Designing a minibinder against a rosid WD40-repeat domain

The site on this target, a WD40-repeat-containing domain from rosids, poses a mixed chemical problem. Its strands and loops place hydrophobic side chains among acids, bases and polar backbone groups, and a binder has to cover the former without stranding the latter. The binder here is a 74-residue miniprotein. Nothing has been tested at the bench: all structures and effects on binding are computed.

Target sequence: MRRGRDVLTQKDGRDPSHSGLKWSTKGKVENLAWDPHSEHSFVASLKDGTVKSFDIRAADLSPSFTFHANDGEVSSISYNIHAPNLLAMGSADESVKLWDLSNNQPSWIARHLPNAGIVFSVSFSADCPFLLDVGGSEGKLKVWDTLSDTGVSRRYGSNRP

Starting binder: EERLKRKVDEVIVPLKDGDPVLLIFSYIVLRDGIKIFFKISYKGKTYSLSLLAKLSSPDIEVDLNKVIKILMKR

Here is the predicted structure of the unmutated complex.
Amino acid sequence: MRRGRDVLTQKDGRDPSHSGLKWSTKGKVENLAWDPHSEHSFVASLKDGTVKSFDIRAADLSPSFTFHANDGEVSSISYNIHAPNLLAMGSADESVKLWDLSNNQPSWIARHLPNAGIVFSVSFSADCPFLLDVGGSEGKLKVWDTLSDTGVSRRYGSNRP
Amino acid sequence: EERLKRKVDEVIVPLKDGDPVLLIFSYIVLRDGIKIFFKISYKGKTYSLSLLAKLSSPDIEVDLNKVIKILMKR
């Protein structure tokens, strides 16, 4: 992952320059996440709160879609492994937001204030697919049951026993 | 399957002194709640613990400053 640049290359800290692919983001990249339901798709969150989706098969290397997800930095993003197109994001404004990226038409589902301070890290659980682990400032850890949100439960409620 | 091939939940939490705690989570769903297993990595040491929680609340809260303080006294 390459942060703070207008151009994306392959992540992992080793430069696989032999791949040669570059995606223009037109803004500094803060986070990347591969879509667990599409081996060819990833999203990049930018410093200005913009999120861009890319498909590596696209000939012109331009985004599949772009949307304004947050009014400021997105500190962490995580795809849901069970529910396609469900993306969580954490913010320095102390919020966690959920988005549905279905059909390349992002829909805002929820905004949650976990009372964990600045949100540094979010991660959806693989074991309990709608539990979100939220790492906050000053040693605060929250586990949020996203199905407790009405917007989430209306869309995904059949996935909870 | 090999442990390194499993996807696990990872969260990094800075303590009040700024030092990071890395947490790895596993969950077991129960009839009346969930059992959460933590593998905690802090200052080169690894700890394991579990917590039983009800799903009637939207949030489960843990203060890692307190947890680490207790674990380091062992």

Mutant 1. P14R replaces a proline in the binder's first strand, whose contacts are unknown because the starting design cannot be placed reliably on the target. Predicted affinity is far higher, and P14R is carried forward. Arg14 lies against target Phe120 and forms backbone hydrogen bonds with target Gly136 and Gly139. Proline has no amide hydrogen to donate, so removing it probably lets this strand pair with the target.

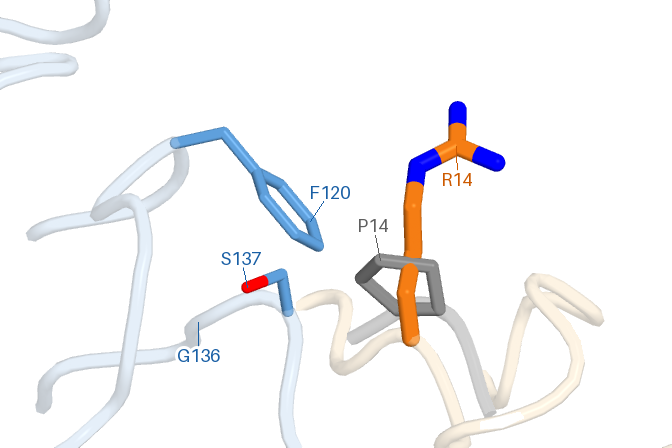
P14R with target Phe120, Gly136 and Ser137; in the close-ups, the old side chain is gray, the new one orange and the target's residues blue. Dashes in these pictures mark polar contacts in a single prediction; some don't hold up in repeat predictions, and the text doesn't count them.

Mutant 2. R14Q changes that arginine, and D59L replaces a fifth-strand aspartate that hydrogen-bonds to target His112 and touches Trp144. The pair lowers predicted affinity and is dropped. Gln14 keeps the backbone bonds and the Phe120 contact, adding target Ser137, while Leu59 meets target Pro114, Lys142 and Trp144. The cost may lie in losing either charged side chain.

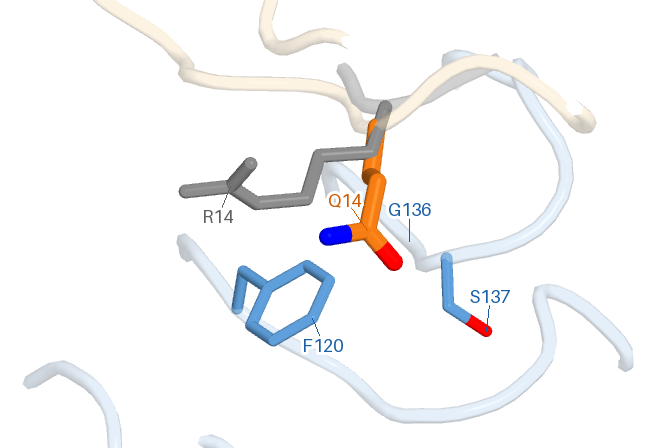
R14Q with target Phe120, Gly136 and Ser137.

Mutant 3. K7R alters a loop lysine resting on target Ala126, and I60M a fifth-strand residue whose backbone bonds to target Val143. Predicted affinity falls far below that of the best design so far. Arg7 only grazes target Ile81 and Ala126; Met60 keeps the backbone bond and adds contact with Val143. Binder Asp9 loses contact with target Asp133, and binder Asp59 its bond to His112. The longer side chains may shift the fit.

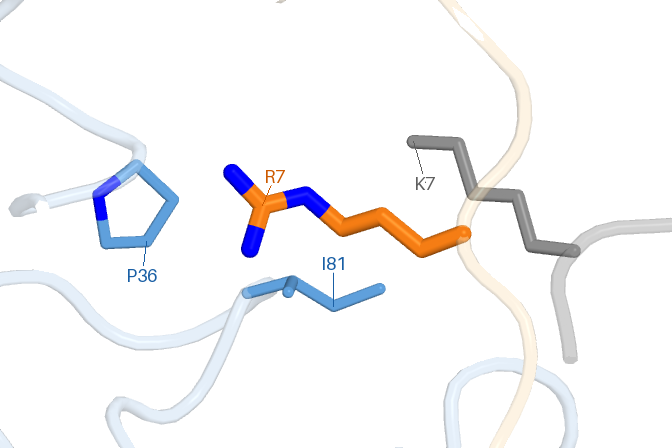
K7R with target Pro36 and Ile81, the old binder laid onto the new pose.

Mutant 4. F25W enlarges a second-strand ring lying against target Asp133 and Leu141, while D63S changes a residue at the fringe of target Gly139 and Lys140. Predicted affinity is far lower, and the binder no longer has a dependable pose. Tryptophan may be too bulky here, though the loss of the aspartate could also be responsible.

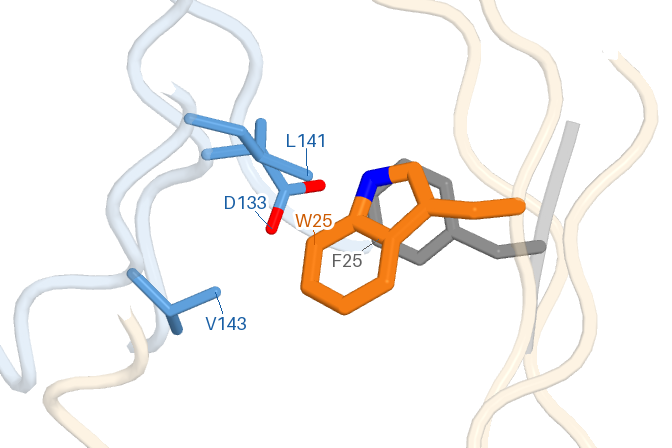
F25W with target Asp133, Leu141 and Val143.

Mutant 5. I60A shortens the residue backbone-bonded to target Val143, and L64I reshapes a helix residue backbone-bonded to target Gly139. Predicted affinity is higher, and both substitutions are kept. The two bonds persist, and Ile64 now nestles against Gly139 and target Leu141. Binder Ile34 reaches Val143, and binder Asp59 forms a salt bridge with target Lys142. Binder Val13 moves from target Lys140 and Leu141 to Gly135, while binder Lys16 leaves target Glu138. Together the substitutions may let the binder seat more snugly.

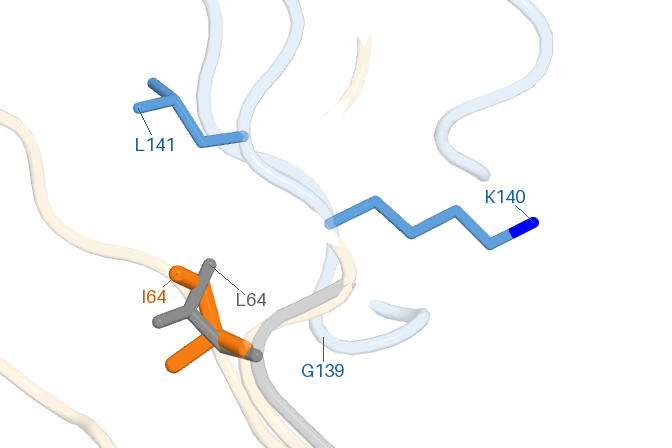
L64I with target Gly139, Lys140 and Leu141.

Mutant 6. I12R replaces a first-strand residue whose backbone bonds to target Ser121. Y27I removes a second-strand tyrosine that hydrogen-bonds to target Ser125 and Asp133 and also touches Cys128, Leu131 and Val143. Predicted affinity rises, making this the best design so far. Arg12 keeps the Ser121 bond and adds one to the backbone of target Phe120, Ile27 touches only Val143, and binder Asn65 gains a backbone bond to target Gly139. The new bonds may outweigh the tyrosine's contacts, or the smaller residue may ease the fit.

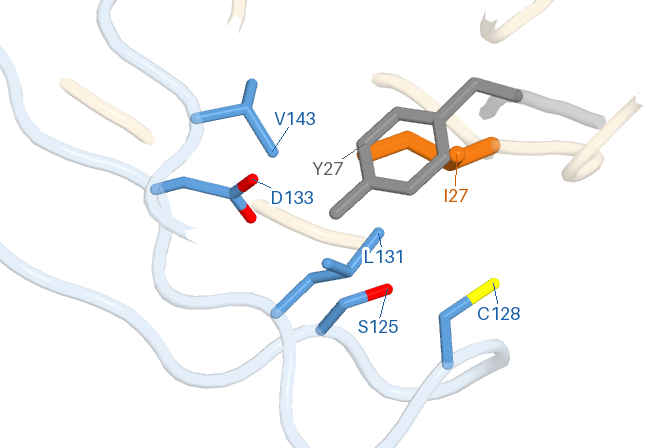
Y27I with target Ser125, Cys128, Leu131, Asp133 and Val143.

Mutant 7. K7N changes the loop lysine, which at this stage only brushes target Ala126. Predicted affinity is about the same, so Lys7 stays. Asn7 touches Ala126 and hydrogen-bonds to target Asp127 through both side chain and backbone, and binder Asp59 regains its bond to target His112. Such bonds may do little more than replace bonds to water.

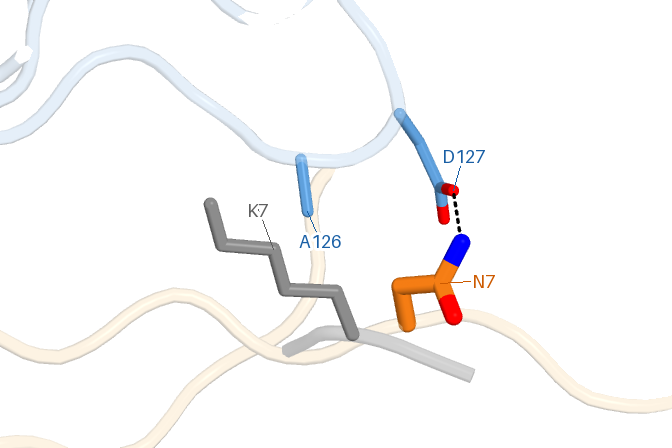
K7N with target Ala126 and Asp127, the old binder laid onto the new pose.

Mutant 8. R6K changes a loop residue in faint contact with target Asp127. P58G removes a loop proline that leans on target His112 and is backbone-bonded to Asp145. Predicted affinity hardly moves, and neither is adopted. Lys6 has no lasting contact, and Gly58 keeps only the backbone bond. Binder Asp59 trades target Lys142 and Trp144 for a hydrogen bond to His112, perhaps an even exchange.

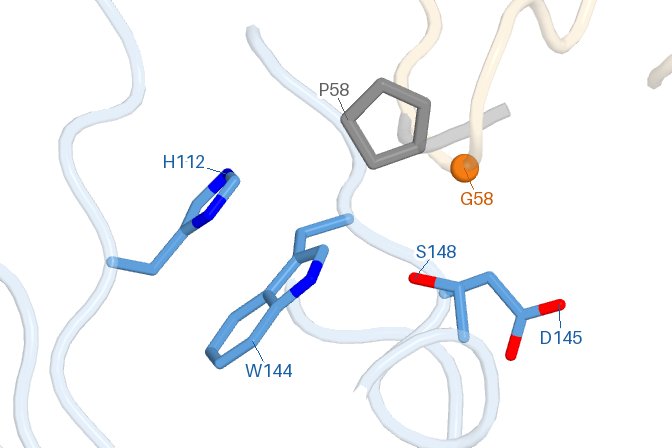
P58G with target His112, Trp144, Asp145 and Ser148.

Mutant 9. E10Q neutralizes a first-strand glutamate that skims target Ser121 and Ser123, and F38W enlarges a third-strand ring touching target Leu141. The mutant has far lower predicted affinity. Gln10 still skims Ser123 and Trp38 still meets Leu141, but binder Asn65 loses its backbone bond to target Gly139. Crowding by tryptophan is plausible, although these modest changes do not explain so large a fall.

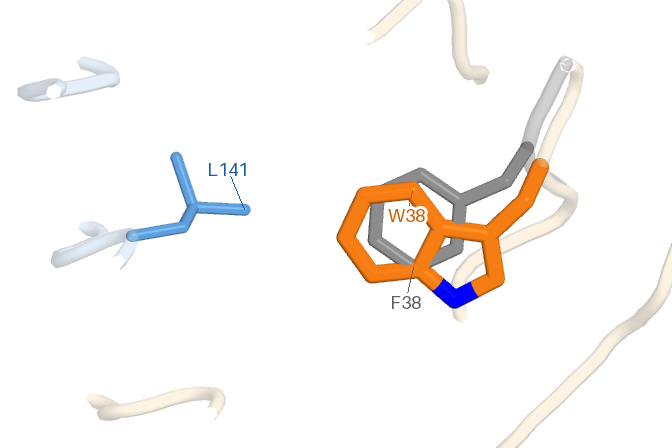
F38W with target Leu141.

Mutant 10. E61Q neutralizes a fifth-strand glutamate that forms salt bridges with target Lys140 and Lys142. I64F puts a ring in place of the isoleucine against target Gly139 and Leu141. Predicted affinity is lower. Gln61 holds only Lys142, by a hydrogen bond, and Phe64 keeps its backbone bond and Leu141 contact but no longer fits against Gly139. The binder's Asp59 salt bridge and Asn65 backbone bond also disappear. Lost charge pairing is a likely contributor.

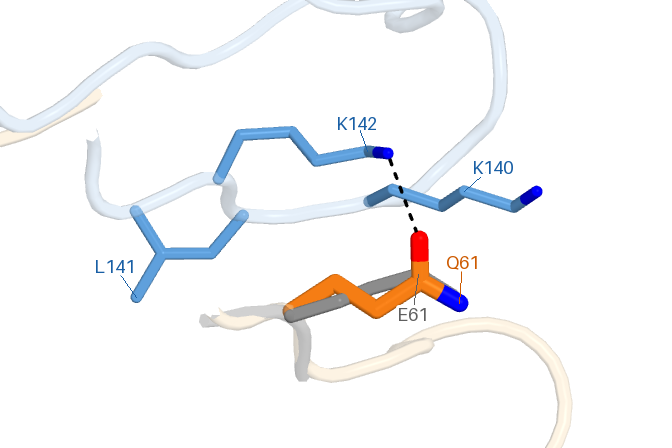
E61Q with target Lys140, Leu141 and Lys142.

Mutant 11. A60V enlarges the alanine backbone-bonded to target Val143, and E61Q again replaces the glutamate between the target's lysines. Here predicted affinity is far lower. Val60 keeps its backbone bond, and Gln61 touches both lysines and hydrogen-bonds to Lys142, but without salt bridges. Binder Asn65 loses its bond to target Gly139. Added bulk at position 60 may compound the missing charge, as methionine there also accompanied a large fall.

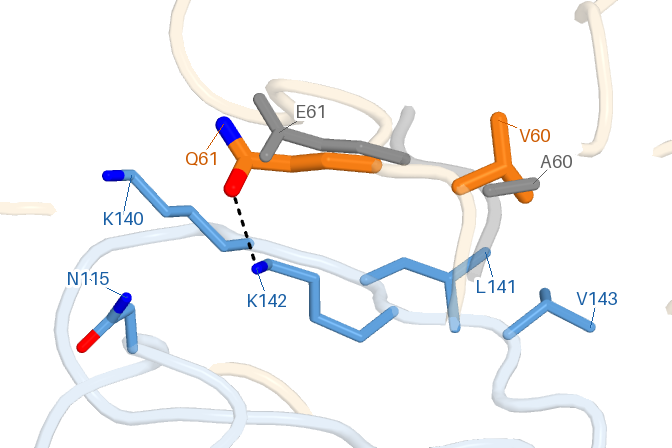
E61Q and A60V with target Asn115, Lys140, Leu141, Lys142 and Val143.

Mutant 12. P58G, on its own, removes the proline that touches target His112 and bonds to the Asp145 backbone. Predicted affinity is essentially unchanged, and Pro58 is retained. Gly58 preserves the backbone bond, while binder Asp59 again swaps target Lys142 and Trp144 for His112. Neither the proline ring nor that particular salt bridge appears indispensable.

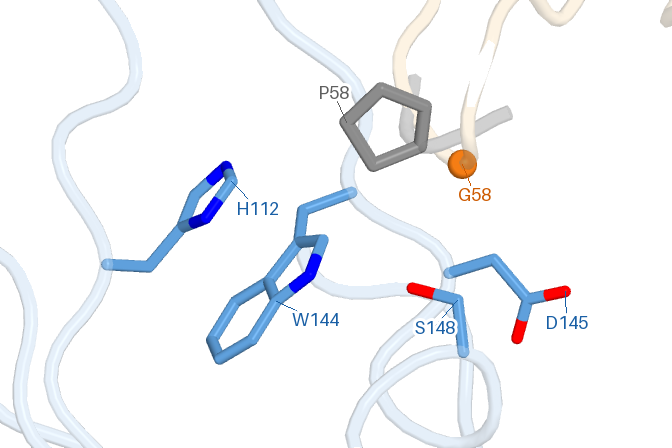
P58G with target His112, Trp144, Asp145 and Ser148.

Mutant 13. R3Q changes a loop arginine touching target Glu39, and V11E a first-strand valine lying against target Asp133 and Leu141. Predicted affinity drops steeply, and no trustworthy pose remains. Glu11 would put a negative charge beside both an aspartate and a hydrophobic leucine, a likely source of strain, though removing the positive charge near Glu39 may also count.

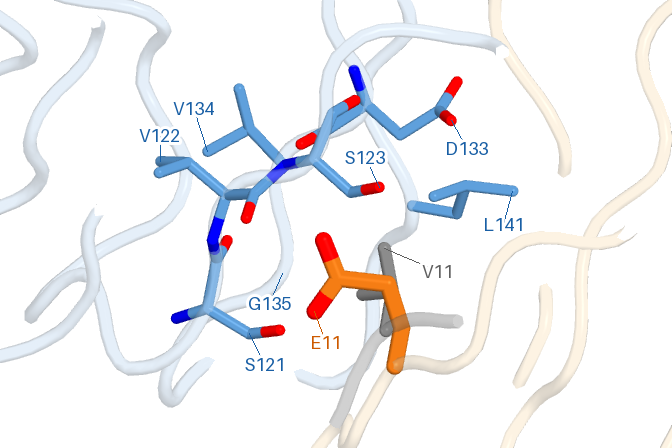
V11E with target Ser121, Val122, Ser123, Asp133, Val134, Gly135 and Leu141, the mutant laid onto the earlier design's pose.

Mutant 14. R12M replaces the arginine bonded to target Phe120 and Ser121, and E61W the glutamate paired with target Lys140 and Lys142. The result is lower predicted affinity. Met12 keeps only the backbone bond to Ser121, and Trp61 touches the lysines without balancing their charge. Binder Asp59 exchanges its salt bridge for the His112 bond, and binder Asn65 loses its bonds to target Glu138 and Gly139. Binder Pro58 gains contact with target Trp144, which seemingly cannot offset these polar losses.

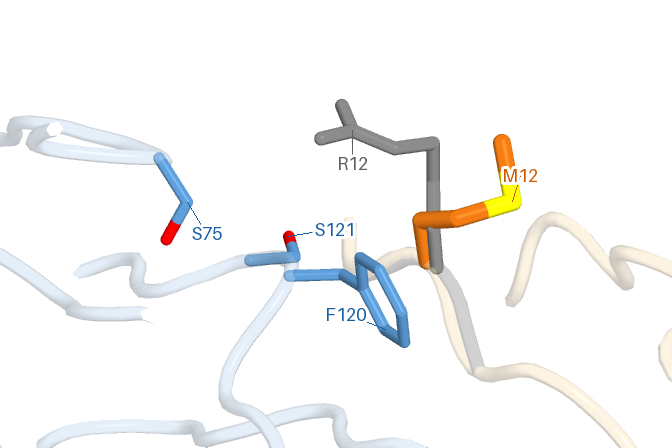
R12M with target Ser75, Phe120 and Ser121.

Mutant 15. R3E reverses the charge next to target Glu39, and E61D shortens the acid that bridges target Lys140 and Lys142. Predicted affinity is far lower, with the binder's placement left uncertain. Glu3 may repel Glu39, and Asp61 may be too short to serve both lysines; the two effects cannot be separated.

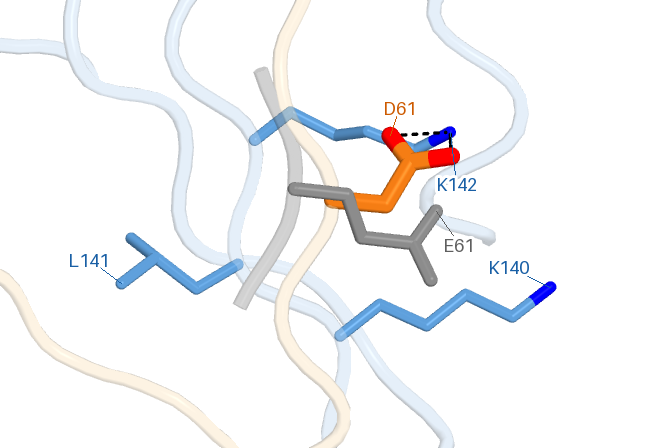
E61D with target Lys140, Leu141 and Lys142.

Mutant 16. F38L trims the third-strand ring that touches target Leu141. Predicted affinity stays about level, and Phe38 is kept. Leu38 makes no persistent target contact, while binder Val13 gains target Gly139 and binder Asp59 bonds to target His112. The ring's contact seems dispensable, perhaps because other binder residues also cover Leu141.

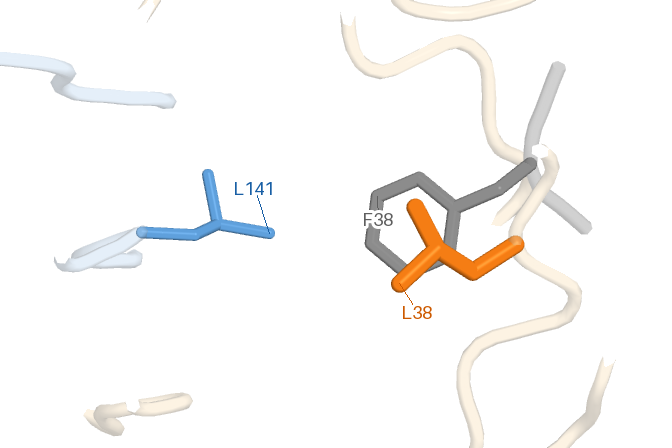
F38L with target Leu141.

Mutant 17. L23I alters a second-strand leucine against target Leu141, and E61W replaces the glutamate bridging target Lys140 and Lys142. Predicted affinity is lower than for the best design so far. Ile23 loses steady contact with the target, and Trp61 lies against the lysines without salt bridges. The binder's Asp59 salt bridge and Asn65 backbone bond go too. Lost charge pairing and thinner cover of Leu141 could both contribute.

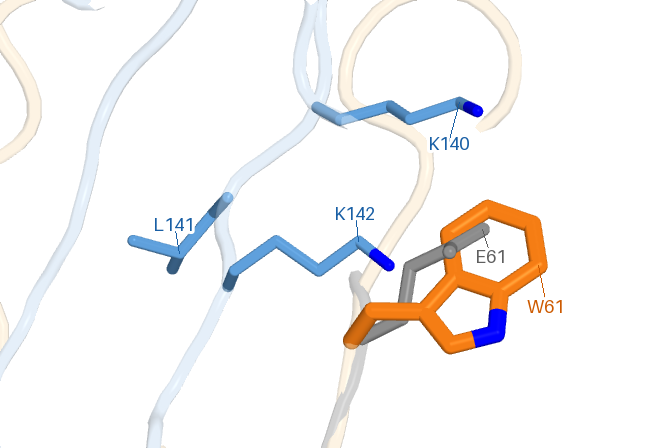
E61W with target Lys140, Leu141 and Lys142.

The best design overall is mutant 6, which carries I12R, P14R, Y27I, I60A and L64I. Its predicted affinity is far higher than that of the starting binder, and its interface is modelled with confidence.

Final binder: EERLKRKVDEVRVRLKDGDPVLLIFSIIVLRDGIKIFFKISYKGKTYSLSLLAKLSSPDAEVDINKVIKILMKR

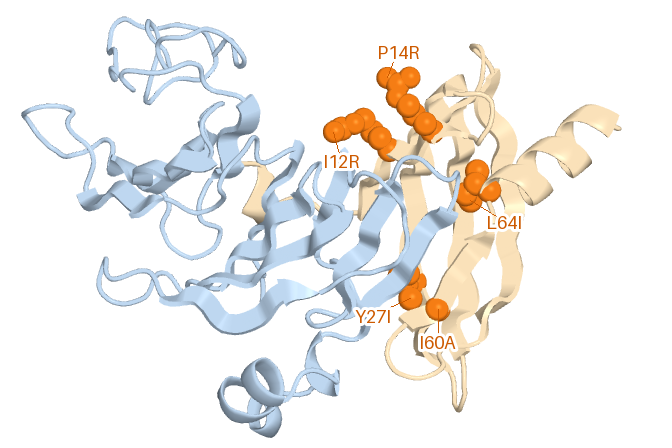
The whole final complex, with the target pale blue, the binder pale orange and the side chains that differ from the start as orange spheres.

The predictions favor a binder that pairs with this target's backbone. Binder position 14 bonds to target Gly136 and Gly139, while positions 58, 60, 62 and 64 run along target Asp145, Val143, Leu141 and Gly139, with Asn65 finishing at Glu138 and Gly139. Replacing proline with arginine at position 14 is the one predicted gain traced to a single substitution.

Between these strands, the predictions favor moderately sized hydrophobic side chains: binder Val11, Leu23, Phe25 and Ile64 around target Leu141, and binder Ile27 and Ile34 against target Val143, with a small residue at position 60. Among the polar contacts, they favor binder Glu61 between target Lys140 and Lys142, Arg12 toward the backbone of target Phe120, and Arg3 near target Glu39. Every mutant that replaces Glu61 has lower predicted affinity, although each carries a second substitution.

Asparagine at binder position 7, leucine at 38 and glycine at 58 are each tolerated without predicted gain. The predictions argue against proline at 14 and, more tentatively because they were tested in pairs, against tryptophan at 25 or 38, larger residues at 60, and acids at 3 or 11, where they would face the target's own negative charges.